# An antibody Fv against a bacterial BON domain-containing protein

The starting design was an antibody Fv, a VH and a VL chain, modelled against a bacterial BON domain-containing protein.

The target: MTVHDPKPPLPASYRIRVDGLLDDRWVPWFDGLTLSRDGNGTTTLRGPVPDQAALHGLLVKIRDLGIILISVEVLDLPNTRPRQQL

The starting design: VH: EVQLVQSGAEVKKPGSSVKVSCKASGGKFSYQVISWVRQAPGQGLEWMGGIIIPFDEINYAQKFQGRVTITADESTSTAYMELSSLRSEDTAVYYCARINPVNLGFRIWGQGTLVTVSS VL: NFMLTQPHSVSESPGKTVTISCTRSSGSIDDTSVYWYQQRPGSAPTTVIYRKNSRPSGVPDRFSGSIDSSSNSASLTISGLKTEDEADYYCQSGPYLSSQPVFGGGTKLTVL

A model of the two together, with the target as the first chain:
């Protein structure tokens, strides 16, 4: 069922920052994102997210774990321009 | 929001056991981290142990190792703490509380269960 | 492991300001989040400060937290004291999920 639908865009990489220090044992819960602790009491989840449904799924996991979300940012991809008016 | 409702007060004799329940409502039970904390009359808060439901992992404070058993039942969204070989020093209010998995802070507290141990 | 030390009691008059200290014995207070709990007589504890200086919804802005790296301590400050602020106050800190939470010994606040 893809004859007239374009292929989905390549996954965008995201940086998701949360309040608190998240143990590496939680990595499997976040669908292959990497965790890094920022040294200021926050944790960054970084990596590719296939589509918007997957992104919302990650945000729901964060909410259901009771973790405070600080920010969600799309990262630059190879061969893509920074976010600006084109 | 998550709420924690505990079972009612109990009076027990020395040498017996008590099992306190902690029913969670709201949120997803399989994602929760639940600790048990007690407070003897006029004393401070004392961590007894907890269960990390996502990992099926249970940890006990060394003081209570061998006397405390923590379990959870996902079908009823209920955690349990059982303390055996009760002594008069175990007279306390027993709290369950949900821990934030990121910084180990206690976000939500149950109302407490008074356990009185007397002969 | 480390200990958190609080004064046993503090007292102050209505309308005044009180500060309750929480000193960490080893390791840096800056490396962890600090929680403050209020416990009124006969009630379960409730959170009044999380993550150093953040307040949960419904906590008045006269409650504030701070960190002093030089004394390796956290502080809870309550301004405009009211009689309903009379309670026990506990600080709590902990590193990662696999570590046990550490509570301070508690401070009884009396509002005279």
């Amino acid at each position: 069922m893809t004859v007239h639908d374009p292929k989905p865009p390549l996954p965008a990489s995201y940086r998701i920052r949360v309040d608190g220090l998240l143990d590496d044992r939680w990595v499997p819960w976040f669908d292959g994102l990497t965790l890094s602790r920022d040294g200021n009491g926050t944790t960054t989840l970084r990596g590719p997210v296939p589509d918007q449904a997957a992104l919302h799924g990650l945000l729901v996991k964060i909410r259901d774990l009771g973790i405070i979300l600080i920010s969600v940012e799309v990262l630059d991809l190879p061969n893509t321009r920074p976010r600006q008016q084109l | 929001e998550v709420q924690l409702v505990q079972s009612g007060a109990e009076v027990k004799k020395p040498g017996s056991s008590v099992k306190v329940s902690c029913k969670a409502s709201g949120g997803k039970f399989s994602y929760q981290v639940i600790s048990w904390v007690r407070q003897a009359p006029g004393q401070g808060l004392e961590w007894m142990g907890g269960i990390i439901i996502p990992f099926d992992e249970i940890n006990y404070a060394q003081k209570f190792q061998g006397r405390v058993t923590i379990t959870a039942d996902e079908s009823t969204s209920t955690a349990y703490m059982e303390l055996s070989s009760l002594r008069s020093e175990d007279t306390a209010v027993y709290y369950c509380a949900r821990i934030n998995p990121v910084n180990l802070g206690f976000r939500i507290w149950g109302q407490g269960t008074l356990v009185t141990v007397s002969s | 492991n480390f200990m958190l030390t609080q004064p046993h009691s503090v007292s102050e008059s209505p309308g005044k300001t009180v500060t309750i200290s929480c000193t960490r014995s080893s390791g840096s207070i800056d490396d962890t989040s600090v929680y403050w709990y209020q416990q009124r007589p006969g009630s379960a504890p409730t959170t009044v400060i999380y993550r150093k200086n953040s307040r949960p919804s419904g906590v008045p802005d006269r409650f504030s937290g701070s960190i002093d790296s030089s004394s390796n301590s956290a502080s809870l400050t309550i301004s405009g004291l009211k009689t309903e602020d009379e309670a026990d106050y506990y600080c709590q800190s902990g590193p990662y999920l696999s570590s046990q939470p550490v509570f301070g010994g508690g401070t009884k606040l009396t509002v005279l």

Every structure and outcome here was predicted by computation, and none was checked by experiment. Numbering runs sequentially along each chain, and binder residues carry the label VH or VL.

VH Tyr31, Pro54, Phe55 and Pro101 covered a helical patch built around target Trp26, Trp29 and Leu65. VH Val102 lay against the target loop running from Gly20 to Leu22, while VH Arg98 and Asn100 hydrogen-bonded to the backbone of target Leu65 and Gly66. Salt bridges joined VH Glu57 to target Arg25 and VL Arg51 to target Asp19.

## CDR-L3 beside target Arg25

The first trial changed VL Leu97, which rested on target Trp26, to Arg. In this variant, predicted binding was about as strong as at the start. The arginine paired with target Asp23 but also approached the positive target Arg25, so gains and costs may have cancelled. Leucine stayed.

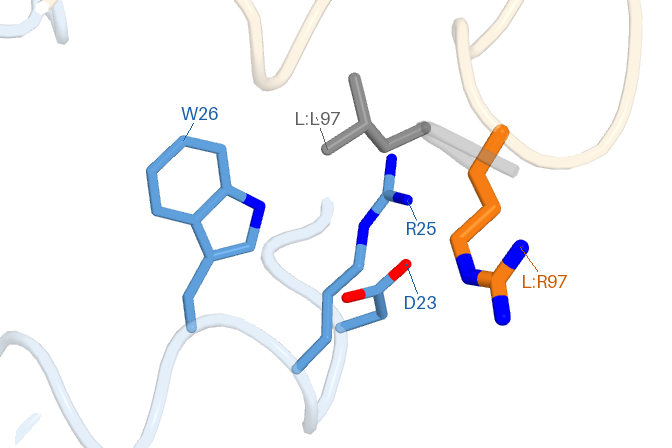
VL Leu97 to Arg, with the old side chain in gray, the new one in orange, and target Asp23, Arg25 and Trp26 in blue. In every panel, a dashed line is a polar contact in that particular model; only those that persist from model to model count as bonds in the text.

Next door came VL Ser98 to Arg, where the serine only grazed target Asp23 and Arg25. There was reason to expect neither stronger nor weaker binding. The arginine found no lasting partner, which probably explains the tie, and it was dropped.

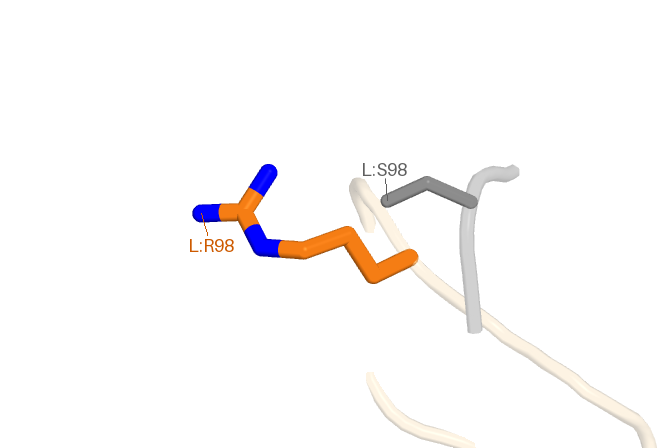
VL Ser98 to Arg, with the old binder overlaid on the new pose and no target residue near enough to draw.

## The VH loops on the target's helices and loops

VH Pro54 to Val altered a residue lying against both target Trp26 and Trp29. Computed binding came out weaker than for the starting design, so proline stayed. The variant could not be placed reliably, which left no contacts to explain the loss.

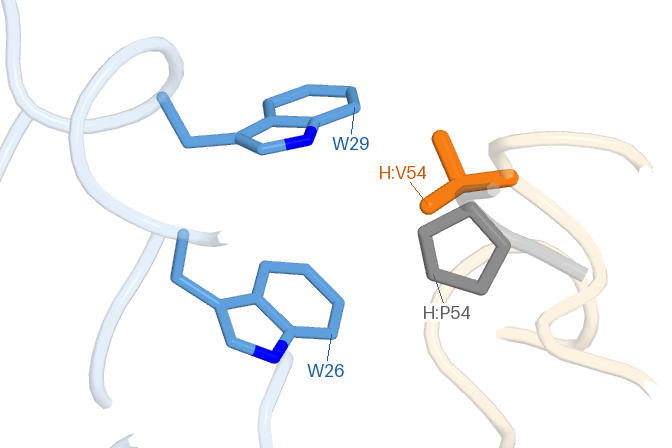
VH Pro54 to Val, with target Trp26 and Trp29.

VH Lys28 to Asn replaced a side chain that just brushed target Asp64. This variant was predicted to bind much like the starting design and was set aside. The asparagine made equally faint contact, apparently too little to matter.

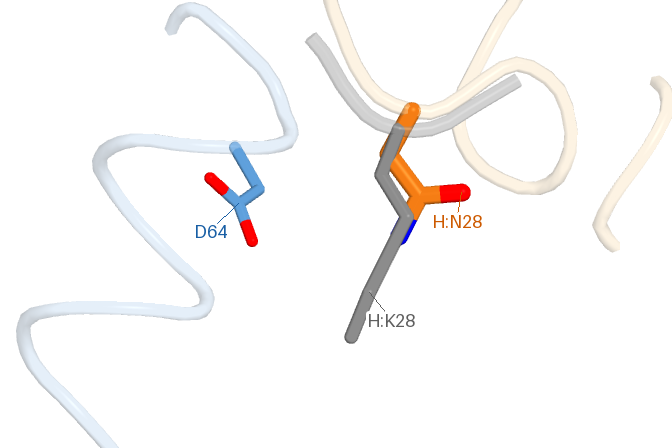
VH Lys28 to Asn, with target Asp64.

In CDR-H3, VH Val102 to Met changed a residue that touched target Gly20, Leu22 and Ile67 and shared a backbone hydrogen bond with target Leu21. The modelled hold on the target was about as strong as before. Methionine kept those contacts and added packing against target Leu21, to no evident benefit, so valine remained.

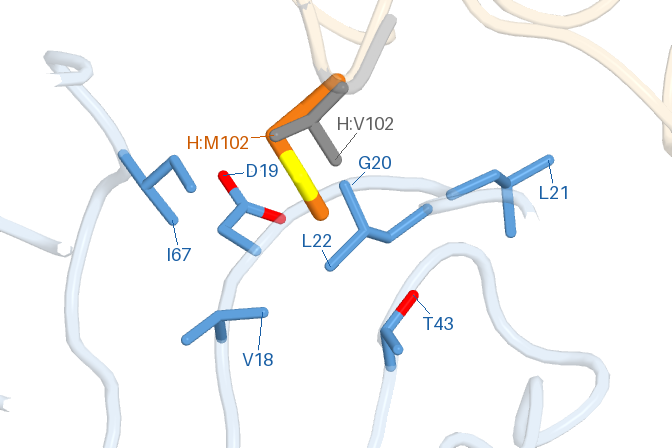
VH Val102 to Met, with target Val18 through Leu22, Thr43 and Ile67.

The next trial combined VH Ser30 to Arg with VH Asn103 to Arg. The serine had skimmed target Trp29, and the asparagine had no steady contact. There was reason to expect stronger binding from the pair, and both entered the best design so far.

VH Arg103 formed a salt bridge with target Asp19, whereas VH Arg30 still only skimmed the tryptophan. The new charge pair is the likelier cause, although neither mutation was tested alone. Elsewhere, VL Ser98 gained a hydrogen bond to target Arg25, while VH Asn100 and Val102 lost theirs to the target backbone.

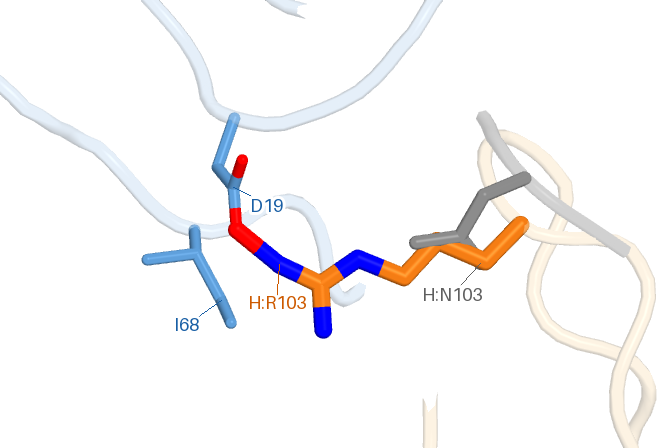
VH Asn103 to Arg, with target Asp19 and Ile68.

## CDR-L3 and the tip of CDR-H3

On that design, VL Ser98 to Asp replaced the serine now bonded to target Arg25. Predicted binding came out weaker than for the best design so far, and serine was retained. One might expect aspartate to pair with the arginine, but it made no stable contact. Losing the hydrogen bond probably hurt, and the nearby negative charge of target Asp23 may have contributed.

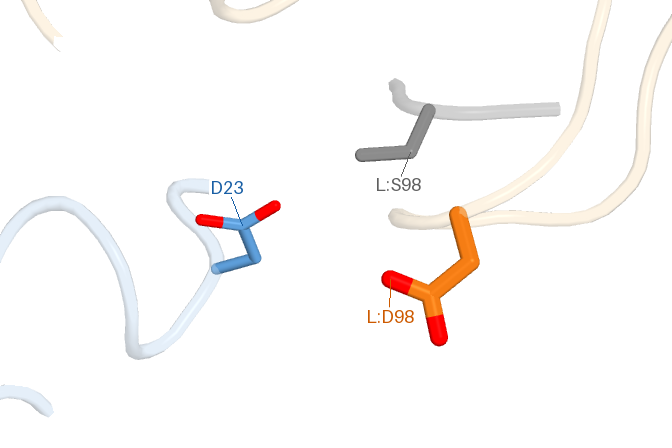
VL Ser98 to Asp, with target Asp23 and the old binder overlaid on the new pose.

VH Val102 to Ala shortened a side chain that by then touched target Gly20, Leu21 and Ile67. This variant was predicted to be a stronger binder than the best design so far, and it was carried forward.

Alanine sat against target Gly20, Leu22 and Ile67, and the backbone hydrogen bond to target Leu21 returned. Around it, VH Pro101 reached target Ile67, VH Arg103 bonded to the backbone of target Gly41, and VL Tyr96 met target Leu21. The smaller side chain probably let the whole loop settle more snugly.

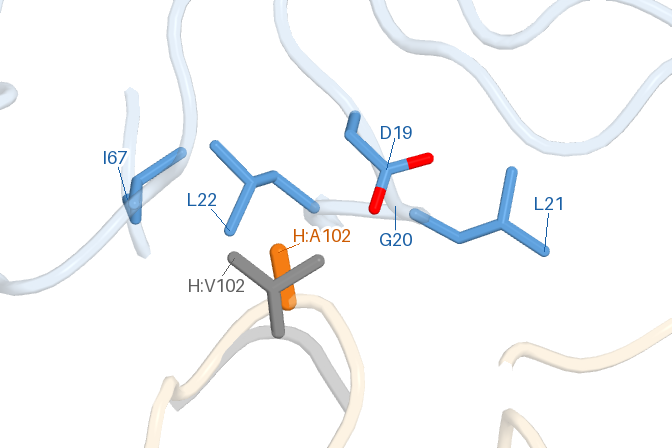
VH Val102 to Ala, with target Asp19 through Leu22 and Ile67.

VL Ser98 to Asp was then tried on this design, where the serine had no steady partner. Modelled binding was about as strong as without the mutation, which was not kept. Aspartate again touched nothing consistently, but this time there was no hydrogen bond to lose, which may explain the difference.

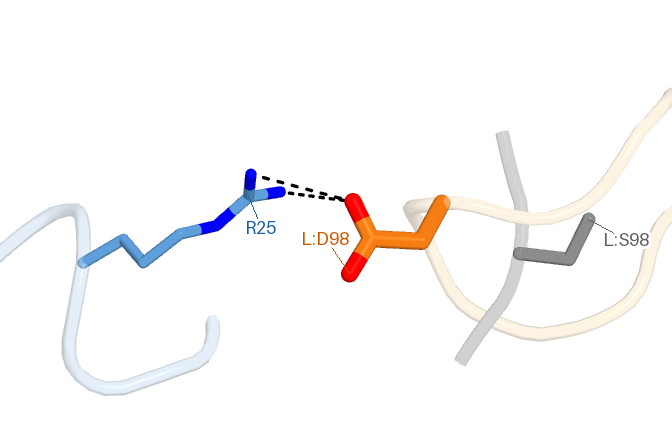
VL Ser98 to Asp, with target Arg25 and the old binder overlaid on the new pose.

VL Tyr96 to Met replaced a ring that leaned on target Leu21 and Arg37. There was reason to expect little change in binding, and tyrosine stayed. Methionine made no lasting contact, and VH Arg98 and Arg103 lost hydrogen bonds to the target backbone. Perhaps in compensation, VL Tyr50 bonded to target Asp19 and VH Lys28 settled against target Asp64.

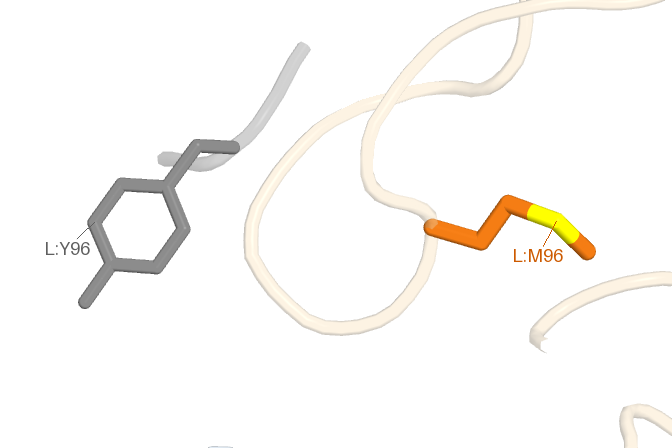
VL Tyr96 to Met, with the old binder overlaid on the new pose and no target residue within drawing range.

## CDR-H1 and the helix bearing target Asp64

VH Tyr31 to Ala removed a ring that touched target Trp29, Lys61, Asp64 and Leu65. Computed binding came out stronger than for the best design so far, and the mutation was adopted. Alanine kept all those partners except target Lys61. VH Lys28 came to rest on target Asp64, although VL Tyr96 left target Leu21. The ring's bulk may have been holding CDR-H1 off the helix.

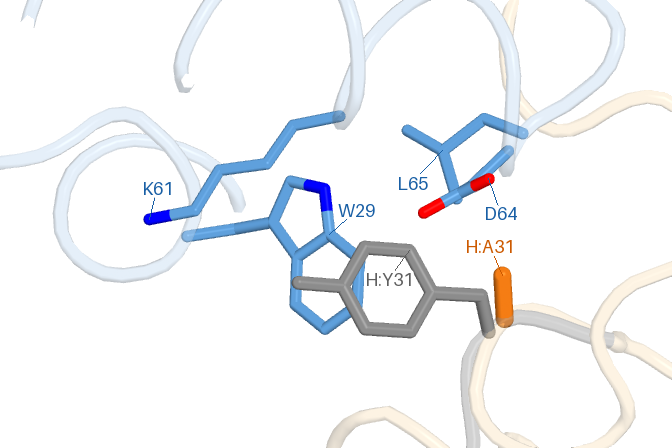
VH Tyr31 to Ala, with target Trp29, Lys61, Asp64 and Leu65.

VH Lys28 to Asn then came up again, with the lysine now lying against target Asp64. This variant was predicted to be a stronger binder and became the best design so far. Asparagine kept the packing and added a hydrogen bond to the aspartate. The same mutation had been neutral earlier, so the intervening changes had plausibly brought its short amide within reach.

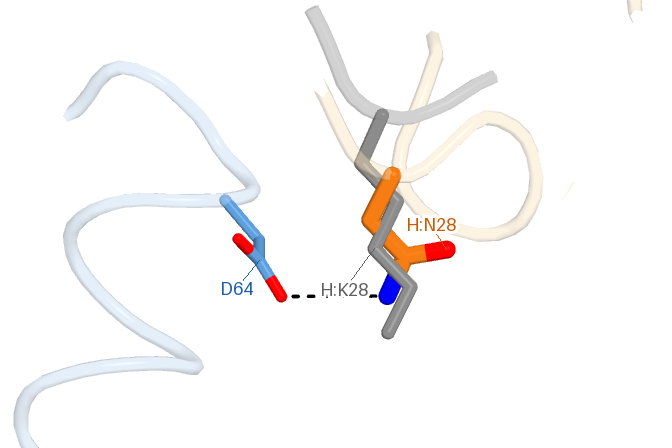
VH Lys28 to Asn, with target Asp64.

## CDR-H3, CDR-H2 and the periphery

VH Ala102 to Ile enlarged the residue nestled among target Gly20, Leu22 and Ile67. In this variant, the predicted hold on the target was far weaker than in the best design so far, and alanine stayed.

Isoleucine actually touched more of the target, adding its Val18 and Leu21. Yet the backbone bond to target Leu21 vanished, as did the bonds from VH Arg98 to target Asp64 and VH Arg103 to target Gly41. VL Tyr50 also left target Ile68. A bulky side chain branching near the backbone probably wedged the loop away, whereas the flexible methionine had been able to adapt.

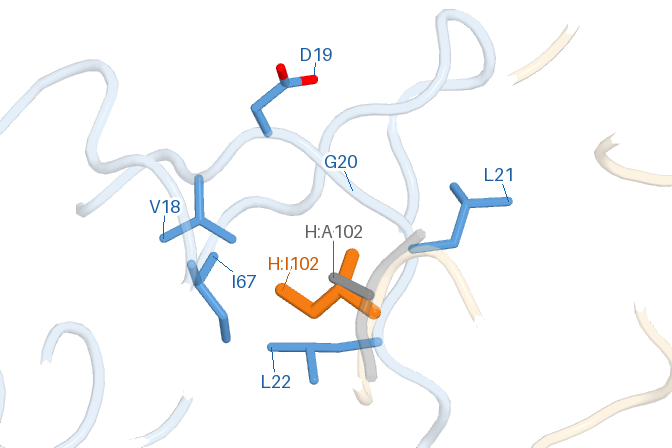
VH Ala102 to Ile, with target Val18 through Leu22 and Ile67.

VH Pro54 to Ala came together with VH Arg107 to Met. The proline touched target Trp26 and Trp29, while the arginine had no regular contact. The pair was expected to make binding neither stronger nor weaker, and neither was kept. Alanine held only target Trp29, and methionine found no partner. VL Leu97 lost target Trp26, but VH Val33 and Ile52 moved onto it, possibly filling in.

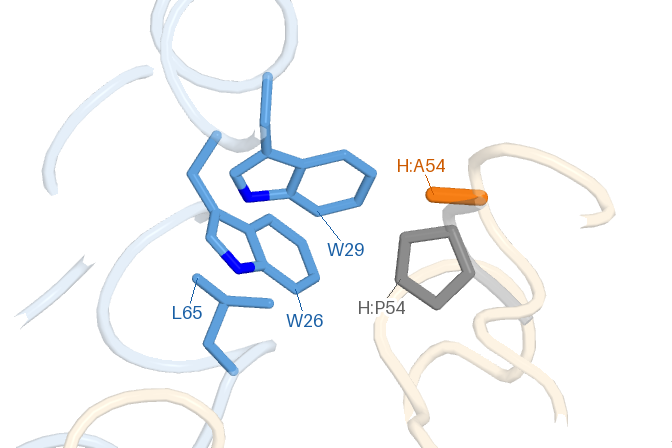
VH Pro54 to Ala, with target Trp26, Trp29 and Leu65.

VL Pro56 to Ala changed a CDR-L2 residue with no stable contact. Predicted binding came out about equal to the best design so far, presumably because alanine did not engage the target either. Proline remained.

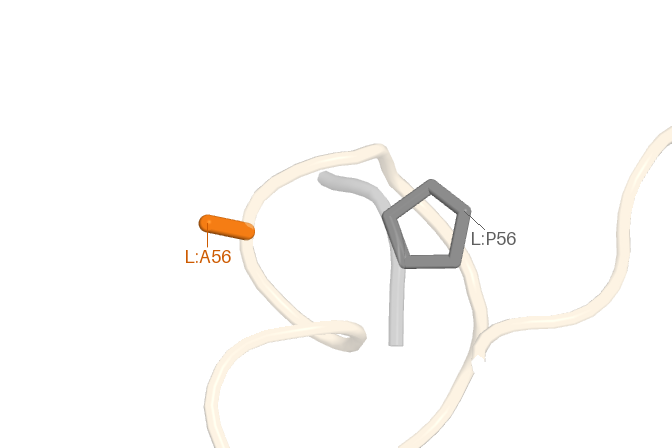
VL Pro56 to Ala, with the old binder overlaid on the new pose and no target residue close enough to show.

VH Ala102 to Ser added a hydroxyl beside target Gly20, Leu22 and Ile67. This variant was modelled as essentially no different in binding, so alanine stayed. Serine preserved the contacts and added a hydrogen bond to the backbone of target Asp19. It was apparently small enough, but the new bond may only have repaid the cost of stripping water from the hydroxyl.

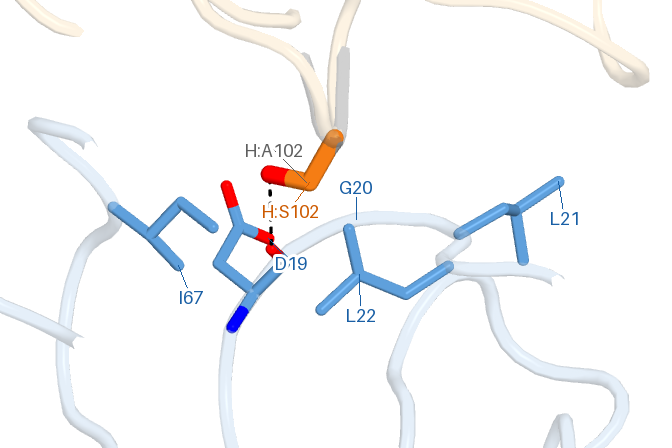
VH Ala102 to Ser, with target Asp19 through Leu22 and Ile67.

VH Phe55 to Val replaced a ring lying on target Arg25 and Trp26. Predicted binding was about as strong as in the best design so far, and phenylalanine was retained. Valine reached both partners, suggesting that the ring was dispensable. VH Ile52 took over from VL Leu97 on target Trp26, and VL Tyr96 regained target Leu21.

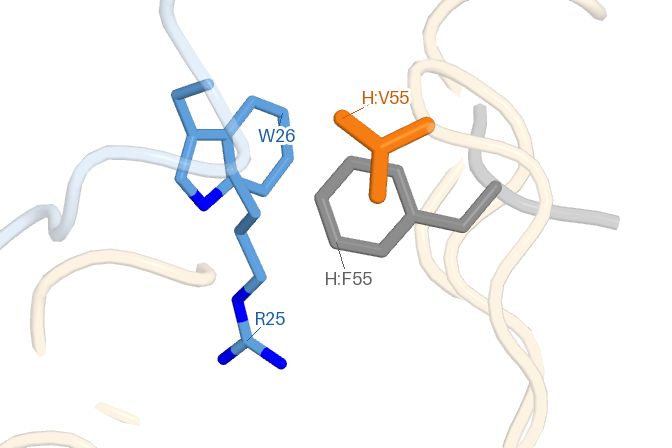
VH Phe55 to Val, with target Arg25 and Trp26.

## The whole interface

The best design overall carried five mutations, all in VH: Lys28 to Asn, Ser30 to Arg, Tyr31 to Ala, Val102 to Ala and Asn103 to Arg. It was predicted to bind far more strongly than the start, with a confidently modelled interface.

Its sequence: VH: EVQLVQSGAEVKKPGSSVKVSCKASGGNFRAQVISWVRQAPGQGLEWMGGIIIPFDEINYAQKFQGRVTITADESTSTAYMELSSLRSEDTAVYYCARINPARLGFRIWGQGTLVTVSS VL: NFMLTQPHSVSESPGKTVTISCTRSSGSIDDTSVYWYQQRPGSAPTTVIYRKNSRPSGVPDRFSGSIDSSSNSASLTISGLKTEDEADYYCQSGPYLSSQPVFGGGTKLTVL

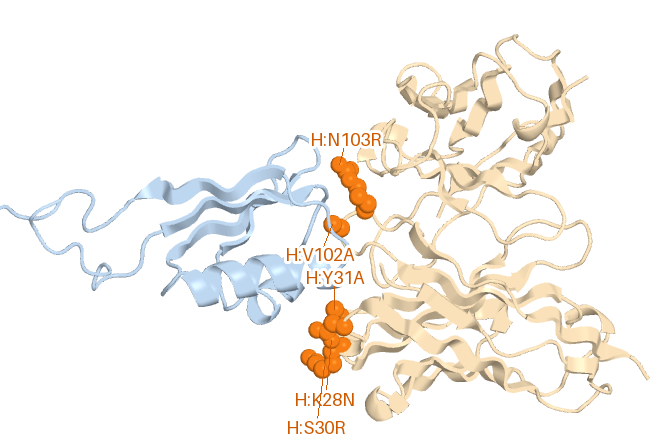
The final complex, with the target in pale blue, the binder in pale orange and the mutated side chains as orange spheres.

So what does this target want from a binder? The predictions favored a close-fitting CDR-H3, with a small residue, alanine or serine, at VH 102 bonding backbone to backbone with target Leu21. Around it, VH Arg98 held the backbone of target Asp64 and Leu65, and the positive VH Arg103 and VL Arg51 met target Asp19. In CDR-H1, they favored a small side chain at VH 31 and, in that setting, an asparagine at VH 28 to bond with target Asp64.

Target Trp26 and Trp29 stayed under nonpolar cover, chiefly from VH Ala31, Pro54, Phe55 and Pro101 and VL Leu97, with some freedom in which side chains supplied it. Target Arg25 took an acid at VH 57 and a hydroxyl at VL 98. The predictions argued against valine at VH 54, against aspartate at VL 98 when the serine there was bonded, and above all against a bulky, branched residue such as isoleucine at VH 102.